# Side-chain replacements in a nanobody against S-adenosylmethionine decarboxylase proenzyme

Target, S-adenosylmethionine decarboxylase proenzyme: MKKVLGEHLIIELYNCDPKILNNKDEIETILKKAAVESGSTVVGSVSHKFSPQGVSVATLIAESHLAIHTWPEHRYAAVDIFTCGDEADPSEAYRYIKDALKAEGWYVREMQRGLHSIQSDRLYLKL

Starting nanobody, numbered sequentially along the chain: QVQLQESGGGLVQPGGSLRLSCAASGTTSRIFAAGWYRQAPGKERELVASIYHSGRTKYAESVEGRFTISRDNVKNTLYLQMNSLKPEDTAMYYCRDGLYQSWGQGTQVTVSS

The two are predicted to dock like this:
Amino acid sequence: MKKVLGEHLIIELYNCDPKILNNKDEIETILKKAAVESGSTVVGSVSHKFSPQGVSVATLIAESHLAIHTWPEHRYAAVDIFTCGDEADPSEAYRYIKDALKAEGWYVREMQRGLHSIQSDRLYLKL
Amino acid sequence: QVQLQESGGGLVQPGGSLRLSCAASGTTSRIFAAGWYRQAPGKERELVASIYHSGRTKYAESVEGRFTISRDNVKNTLYLQMNSLKPEDTAMYYCRDGLYQSWGQGTQVTVSS
Repeated sequence: MKKVLGEHLIIELYNCDPKILNNKDEIETILKKAAVESGSTVVGSVSHKFSPQGVSVATLIAESHLAIHTWPEHRYAAVDIFTCGDEADPSEAYRYIKDALKAEGWYVREMQRGLHSIQSDRLYLKL
Repeated sequence: QVQLQESGGGLVQPGGSLRLSCAASGTTSRIFAAGWYRQAPGKERELVASIYHSGRTKYAESVEGRFTISRDNVKNTLYLQMNSLKPEDTAMYYCRDGLYQSWGQGTQVTVSS
């Protein structure tokens, strides 16, 4: 039994393909495929393309969500992957997205969410 | 969309083998990720095996070592090889595409002596 309720990946993707980053339908498909690859069940998705460029997508899964915001002019994407339960593997979603966007650089921070019994996070102790 | 058609079910003795097939059709889609599920009368549908785009597989504990999921991307067909069949494997077996979340119509497997 896990001691936490969920796992959240906060992801920076650098030097992505700007044509892909600016394609709303392709980005939405990429997130759905990533969710499936993680072992998640897609419930729904919303997407929006901005003027003059950039795409946002939020994909609701039974296990929580995926989200992405793109800046084609910077060849950059900000990605969130939040999964709950024991069956989903958010690292498989991350790997799929990174490869599908042809990212040439990345940074990933992992957060455990919903600690049951032990406070082990030292990010905030005193201000 | 994707359309799925199962075949290969039947009546078999305990210890026997069957190979289920699931043919997928659609405009241009190939199977991205998929699974086999089963439902015995009066019970909930349960996952038996999954195969992902990467080729990674997962199995229910009750079938591990006896069943093997695979796919043929040229034929766009998903398979379930079932060996060492037991009476508790009796169920309607369904394939499901994970991306489009489509179900087949099912194929009956009956294991009895």

All structures and binding outcomes here are computational predictions, and none was measured in an assay.

## Design 1: F32L

My read on F32L was a large predicted loss of affinity against the baseline, the best design so far, which here was the starting sequence. The nanobody's F32, in CDR1, had rested against the target's helical residues K33, V36 and Y96. With leucine, the complex had no reliable pose. Leucine is hydrophobic too, so the patch probably needed the broad, flat face of a ring as well.

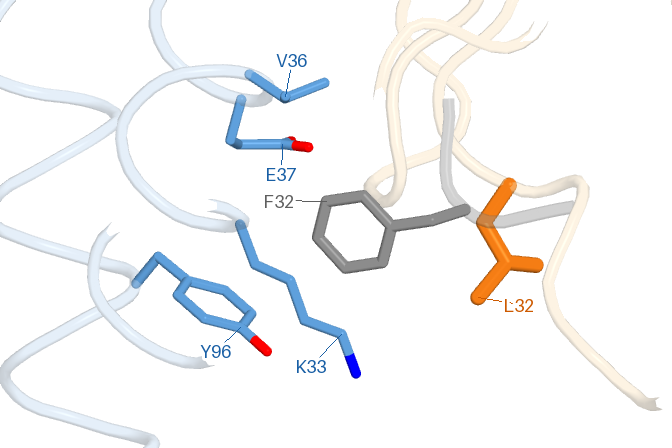
F32L overlaid on the earlier pose near target K33, V36, E37 and Y96, with the old side chain gray, the new one orange and target residues blue. Here and below, any dashes link polar atoms that lie close in one sampled model; the discussion ignores those that don't recur across predictions.

## Design 2: R56N

The predicted outcome of R56N for engagement of the target was a large loss. R56, in CDR2, had hydrogen-bonded to the backbone of target E37 and lain against target E92, forming a salt bridge with it. The variant could not be placed with confidence. Asparagine is short and neutral, so it presumably could neither span those sites nor complement the acid.

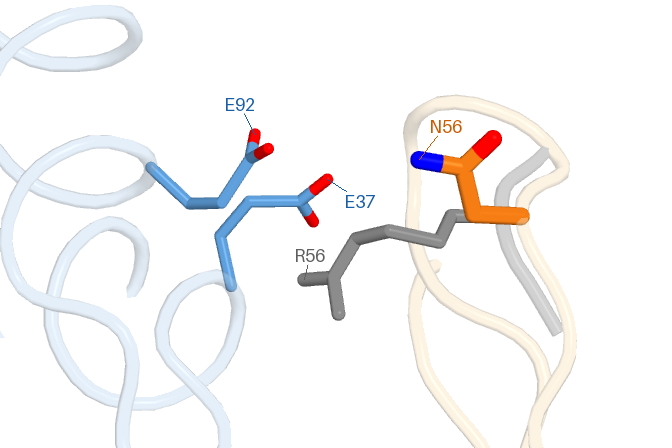
R56N overlaid on the earlier pose, with target E37 and E92.

## Design 3: R56K

With R56K applied, predicted binding weakened. Lysine kept the positive charge, and the drop was smaller than with asparagine, but the binding mode was again uncertain. Charge alone seemed insufficient. Arginine's flat guanidinium group donates hydrogen bonds in several directions, which may have let it serve target E37 and E92 together.

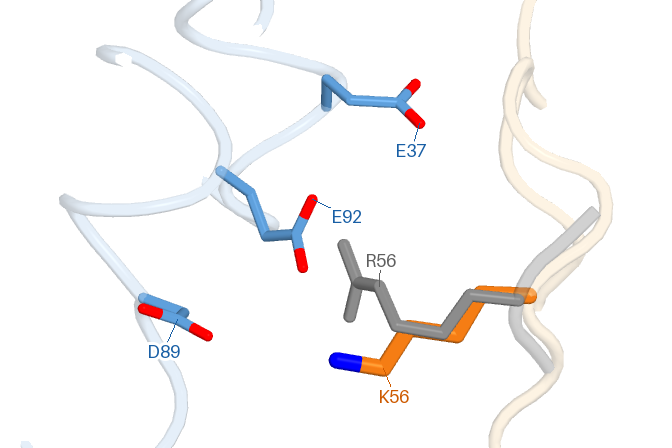
R56K with target E37, D89 and E92.

## Design 4: Q101K

Introducing Q101K gave a steep decline in predicted binding. Q101, in CDR3, had hydrogen-bonded to the backbone of V42 in a target loop, and no trustworthy pose emerged with lysine. A glutamine amide can both donate and accept hydrogen bonds, whereas lysine only donates and carries a charge that is costly to shield from water. Either difference could have mattered. The starting sequence remained the baseline.

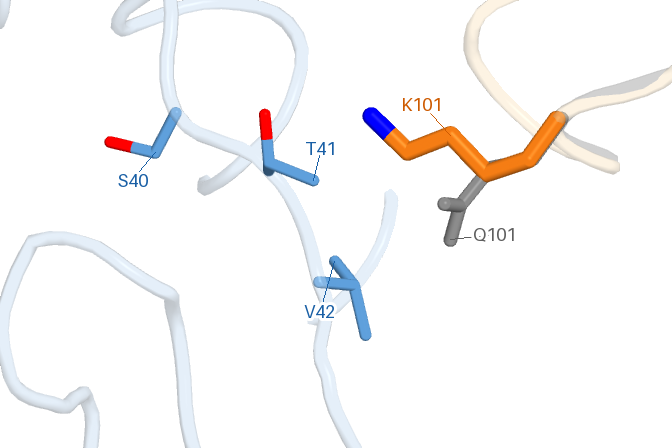
Q101K overlaid on the earlier pose, with target S40, T41 and V42.

## Design 5: S29E

Against the target, the S29E form was predicted to perform better than the baseline. Neither serine nor glutamate at this CDR1 position made a stable contact with the target, and the salt bridge between nanobody K58 and target E87 disappeared. The contacts therefore did not explain the gain. A longer-range attraction to the target's K32 and K33 was one possibility. S29E was carried forward.

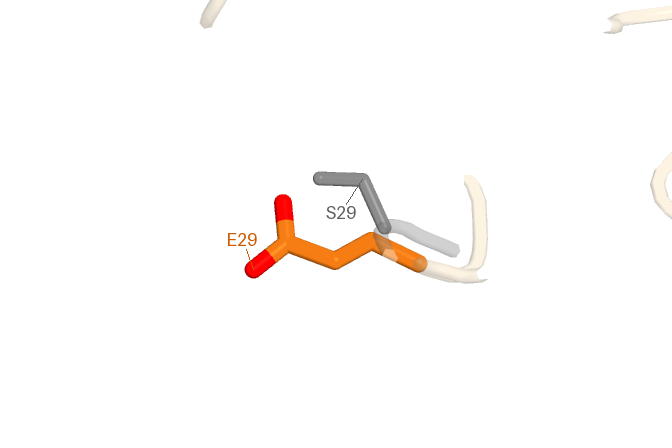
S29E, with no target residue close enough to be drawn.

## Design 6: R30P

What happened to predicted binding with R30P was that it went up. This CDR1 position had no lasting contact with the target before or after, although the salt bridge from nanobody K58 to target E87 returned. Proline restricts the backbone and may have steadied the loop carrying F32. Removing a positive charge could also have helped, and this replacement could not separate the two effects. The baseline now held S29E and R30P.

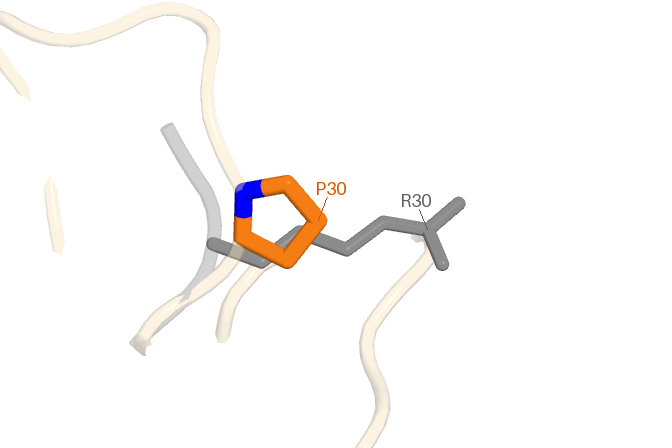
R30P, with no target residue close enough to be drawn.

## Design 7: F32Y

My read on F32Y was probably a loss in affinity, though a milder one than predicted for leucine. Tyrosine kept the packing against target K33, V36 and Y96 and added a hydrogen bond to the K33 backbone. Meanwhile, nanobody L99 lost its contact with target K32. Accommodating the hydroxyl may have shifted the neighboring packing, at a cost the new bond did not repay.

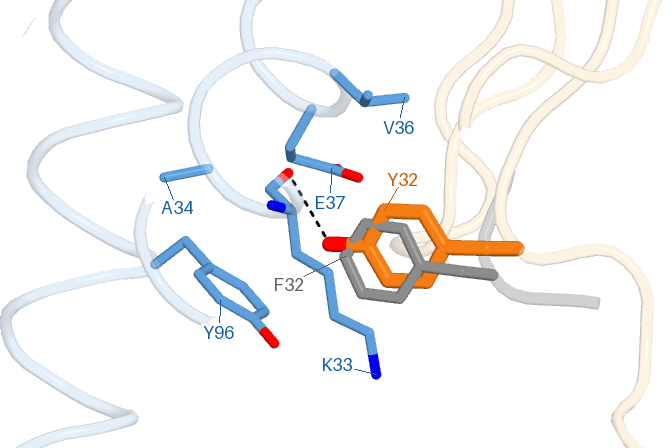
F32Y with target K33, A34, V36, E37 and Y96.

## Design 8: E29D

For engagement of the target, the computed outcome of E29D was essentially no change. In the current baseline, nanobody E29 just grazed target K33, while the shorter aspartate made no consistent contact. That glancing touch apparently mattered little. If the position helped through its negative charge, either acid could supply it. E29 stayed.

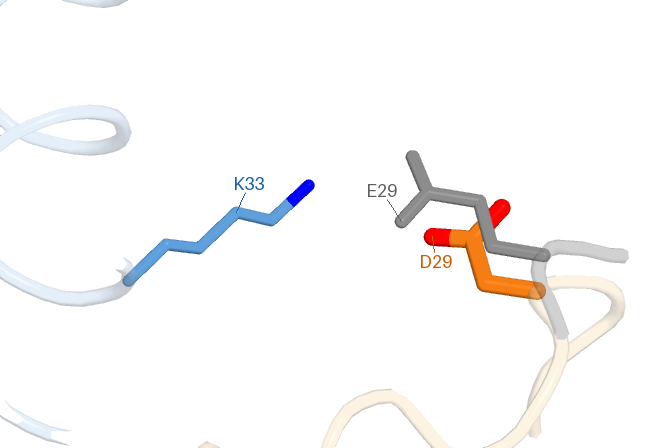
E29D with target K33.

## Design 9: R56L

When R56L was applied, the modelled interaction with the target weakened. Leucine held no stable contact where arginine had engaged the target's E37 backbone and E92 side chain. The nearby salt bridge from nanobody K58 to target E87 also went. With an amide, an amine and now a hydrocarbon all falling short, this acidic region seemed to favor arginine's combination of reach, charge and hydrogen bonding.

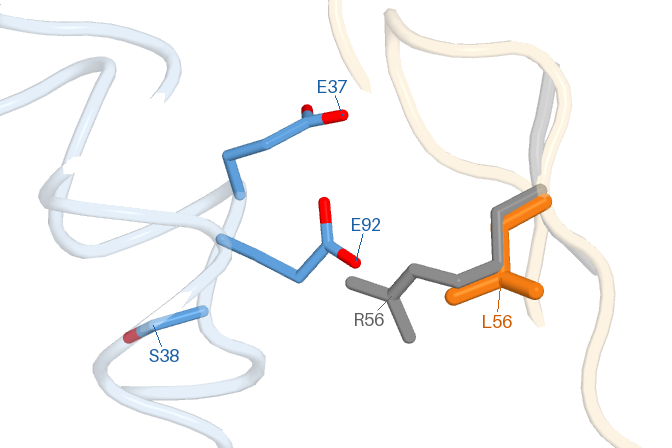
R56L with target E37, S38 and E92.

## Design 10: F32R

Introducing F32R brought a sharp fall in predicted binding. Phenylalanine's fit against target K33, V36 and Y96 gave way to a complex with no dependable pose. Arginine has a flat end group, but it would have put a positive charge on a largely nonpolar patch beside a target lysine, which was probably a poor match.

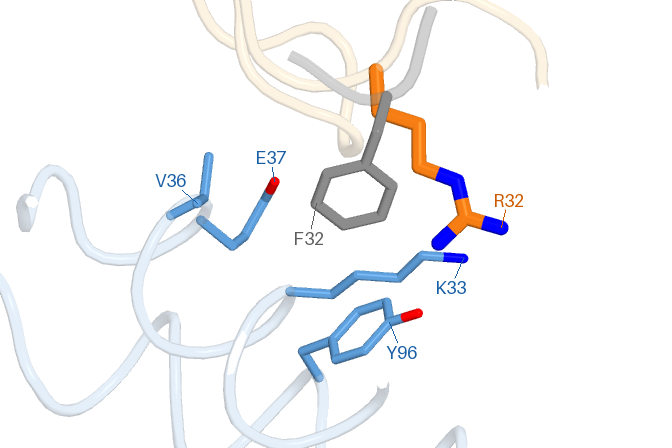
F32R overlaid on the earlier pose, with target K33, V36, E37 and Y96.

## Design 11: S54R

The S54R form did worse against the target than the baseline in the predictions. S54, in CDR2, had hydrogen-bonded to target E37 through both its backbone and its side chain. Arginine kept only the backbone bond and lay against target R95, bringing like charges together. The lost hydroxyl bond and the repulsion probably both contributed. The acidic partner next door had made arginine look plausible, but a long side chain can end up beside quite different residues.

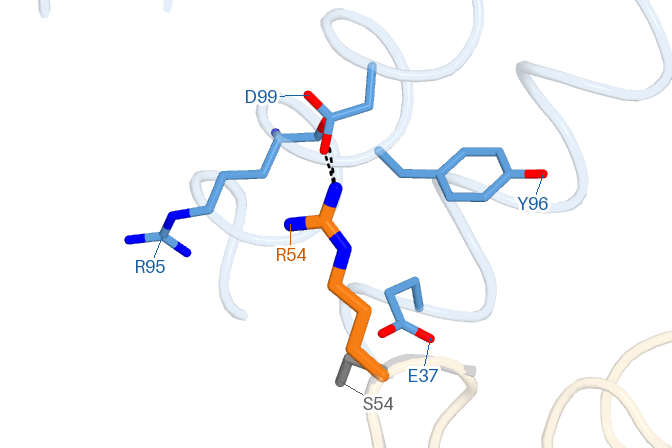
S54R with target E37, R95, Y96 and D99.

## Design 12: Y52H

With Y52H, predicted binding went down a long way. Y52, in CDR2, had covered target E37 and G39, where a helix gives way to a loop. The histidine variant had no well-defined pose. Glycine leaves the target backbone exposed, offering a flat surface for a ring, and the more polar imidazole apparently could not stand in for tyrosine there.

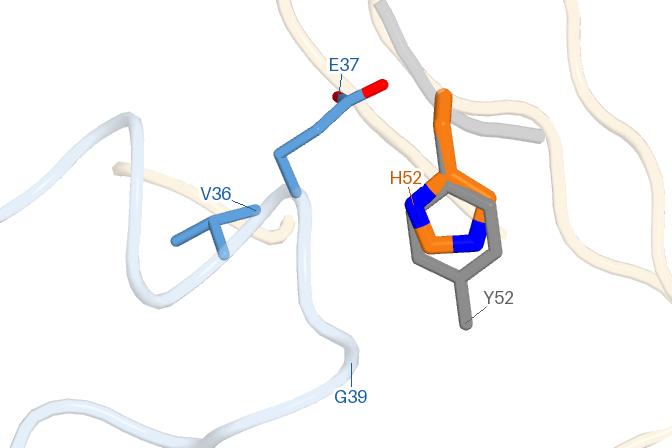
Y52H with target V36, E37 and G39.

## Design 13: L99R

My read on L99R was a heavy loss in predicted affinity. L99, in CDR3, had nestled against target K32 and K33, and with arginine the docking became unreliable. Lysines have long hydrocarbon stems that can make good partners for leucine. Arginine probably spoiled that packing while bringing its own positive charge toward their charged tips.

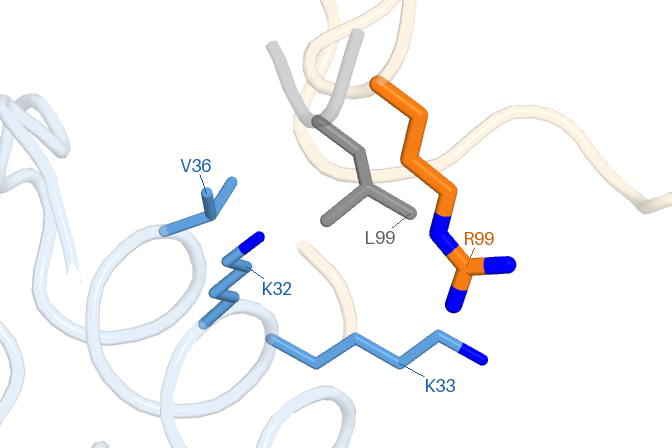
L99R overlaid on the earlier pose, with target K32, K33 and V36.

## Design 14: F32K

The modelled outcome of F32K for target engagement was a severe loss. Lysine removed the ring that had sat on target K33, V36 and Y96, and no convincing pose remained. Leucine, arginine and lysine had all done very poorly here, while tyrosine had at least preserved the local packing. That pattern pointed to a need for an aromatic ring, preferably without a polar tip.

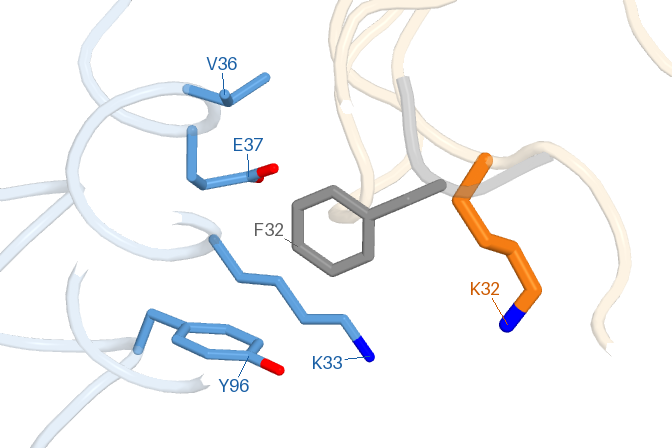
F32K overlaid on the earlier pose, with target K33, V36, E37 and Y96.

## Design 15: Y52S

Once Y52S was applied, binding was expected to weaken. Serine only brushed target E37 and no longer covered G39, and nanobody K58 lost its hydrogen bond to the backbone of target E87. Tyrosine may thus have supported its CDR2 neighbors as well as packing directly. Serine cost less than histidine, so size alone was not the explanation. Leaving a gap may have been less disruptive than filling it with an ill-suited group.

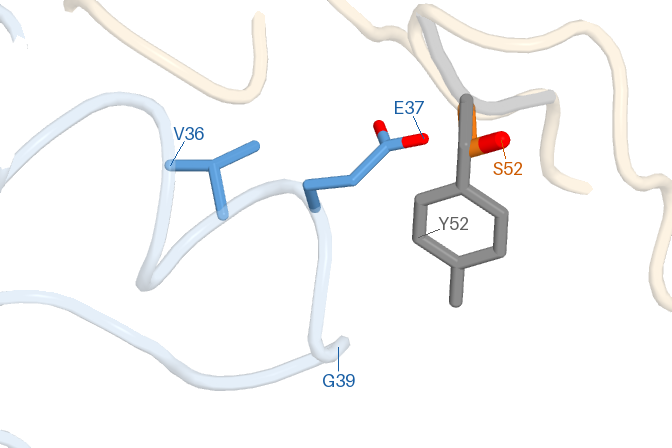
Y52S with target V36, E37 and G39.

## Design 16: Y52R

Introducing Y52R produced a large decline in computed binding. Arginine still lay against target E37 and added a hydrogen bond to its backbone, but the packing on G39 was gone. Nanobody R56 lost its own bond to the E37 backbone and its packing against target E92, and nanobody K58 lost its bond to the target's E87 backbone. The new arginine may have competed with R56 and crowded an already positive loop, gaining a local bond at the expense of the surrounding network.

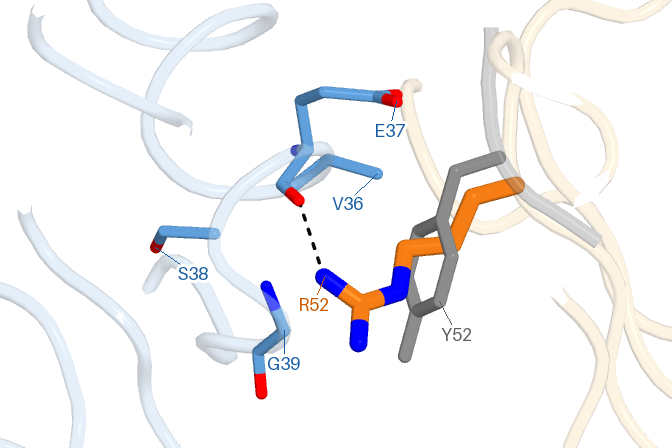
Y52R with target V36, E37, S38 and G39.

## Design 17: G98F

Against the target, the G98F form was predicted to perform far better than the baseline. Both glycine and phenylalanine at this CDR3 position made only marginal contact with target V36, so direct contacts did not account for the gain. Replacing glycine reduces backbone flexibility, and the ring may have packed within the nanobody, helping to position L99 and Q101. That remained a conjecture. G98F was carried forward.

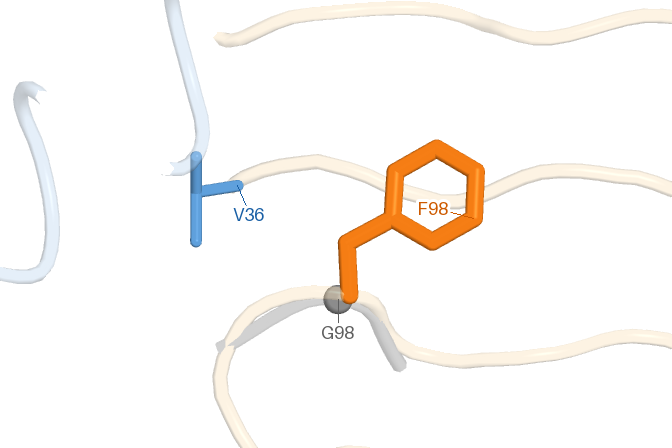
G98F with target V36.

## What this target wants from a binder

The best design combined S29E, R30P and G98F, and its predicted binding was far better than that of the starting nanobody.

Final sequence: QVQLQESGGGLVQPGGSLRLSCAASGTTEPIFAAGWYRQAPGKERELVASIYHSGRTKYAESVEGRFTISRDNVKNTLYLQMNSLKPEDTAMYYCRDFLYQSWGQGTQVTVSS

Its interface was modelled with confidence. It retained the starting contacts, and nanobody H53 now also packed against target Y96.

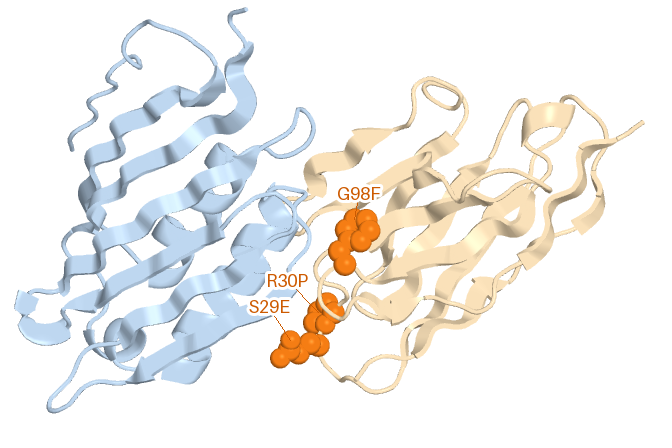
The whole final complex, with the target pale blue, the nanobody pale orange and the side chains that differ from the start as orange spheres.

On the target's helical patch, the predictions favored phenylalanine at nanobody position 32 against K33, V36 and Y96, and leucine at 99 against K32 and K33. At the adjoining loop, they favored glutamine over lysine at 101 for bonding to the target's V42 backbone.

CDR2 carried most of the polar contacts. The preferred residues were tyrosine at 52 over target E37 and G39, a small hydrogen-bonding serine at 54 for E37, and arginine at 56 to link the E37 backbone with E92. Nanobody H53 and K58 also engaged target E37 and E87 respectively, but neither was replaced, so their preferences remained untested.

The predictions argued against new positive charges at nanobody positions 32, 52, 54, 99 and 101, and against extra hydrogen bonds that came at the cost of neighboring contacts. All the predicted gains arose at positions that hardly touched the target: an acid at 29, proline at 30 and phenylalanine at 98. The favored approach was to preserve the contacting side chains and tune the loop residues beside them.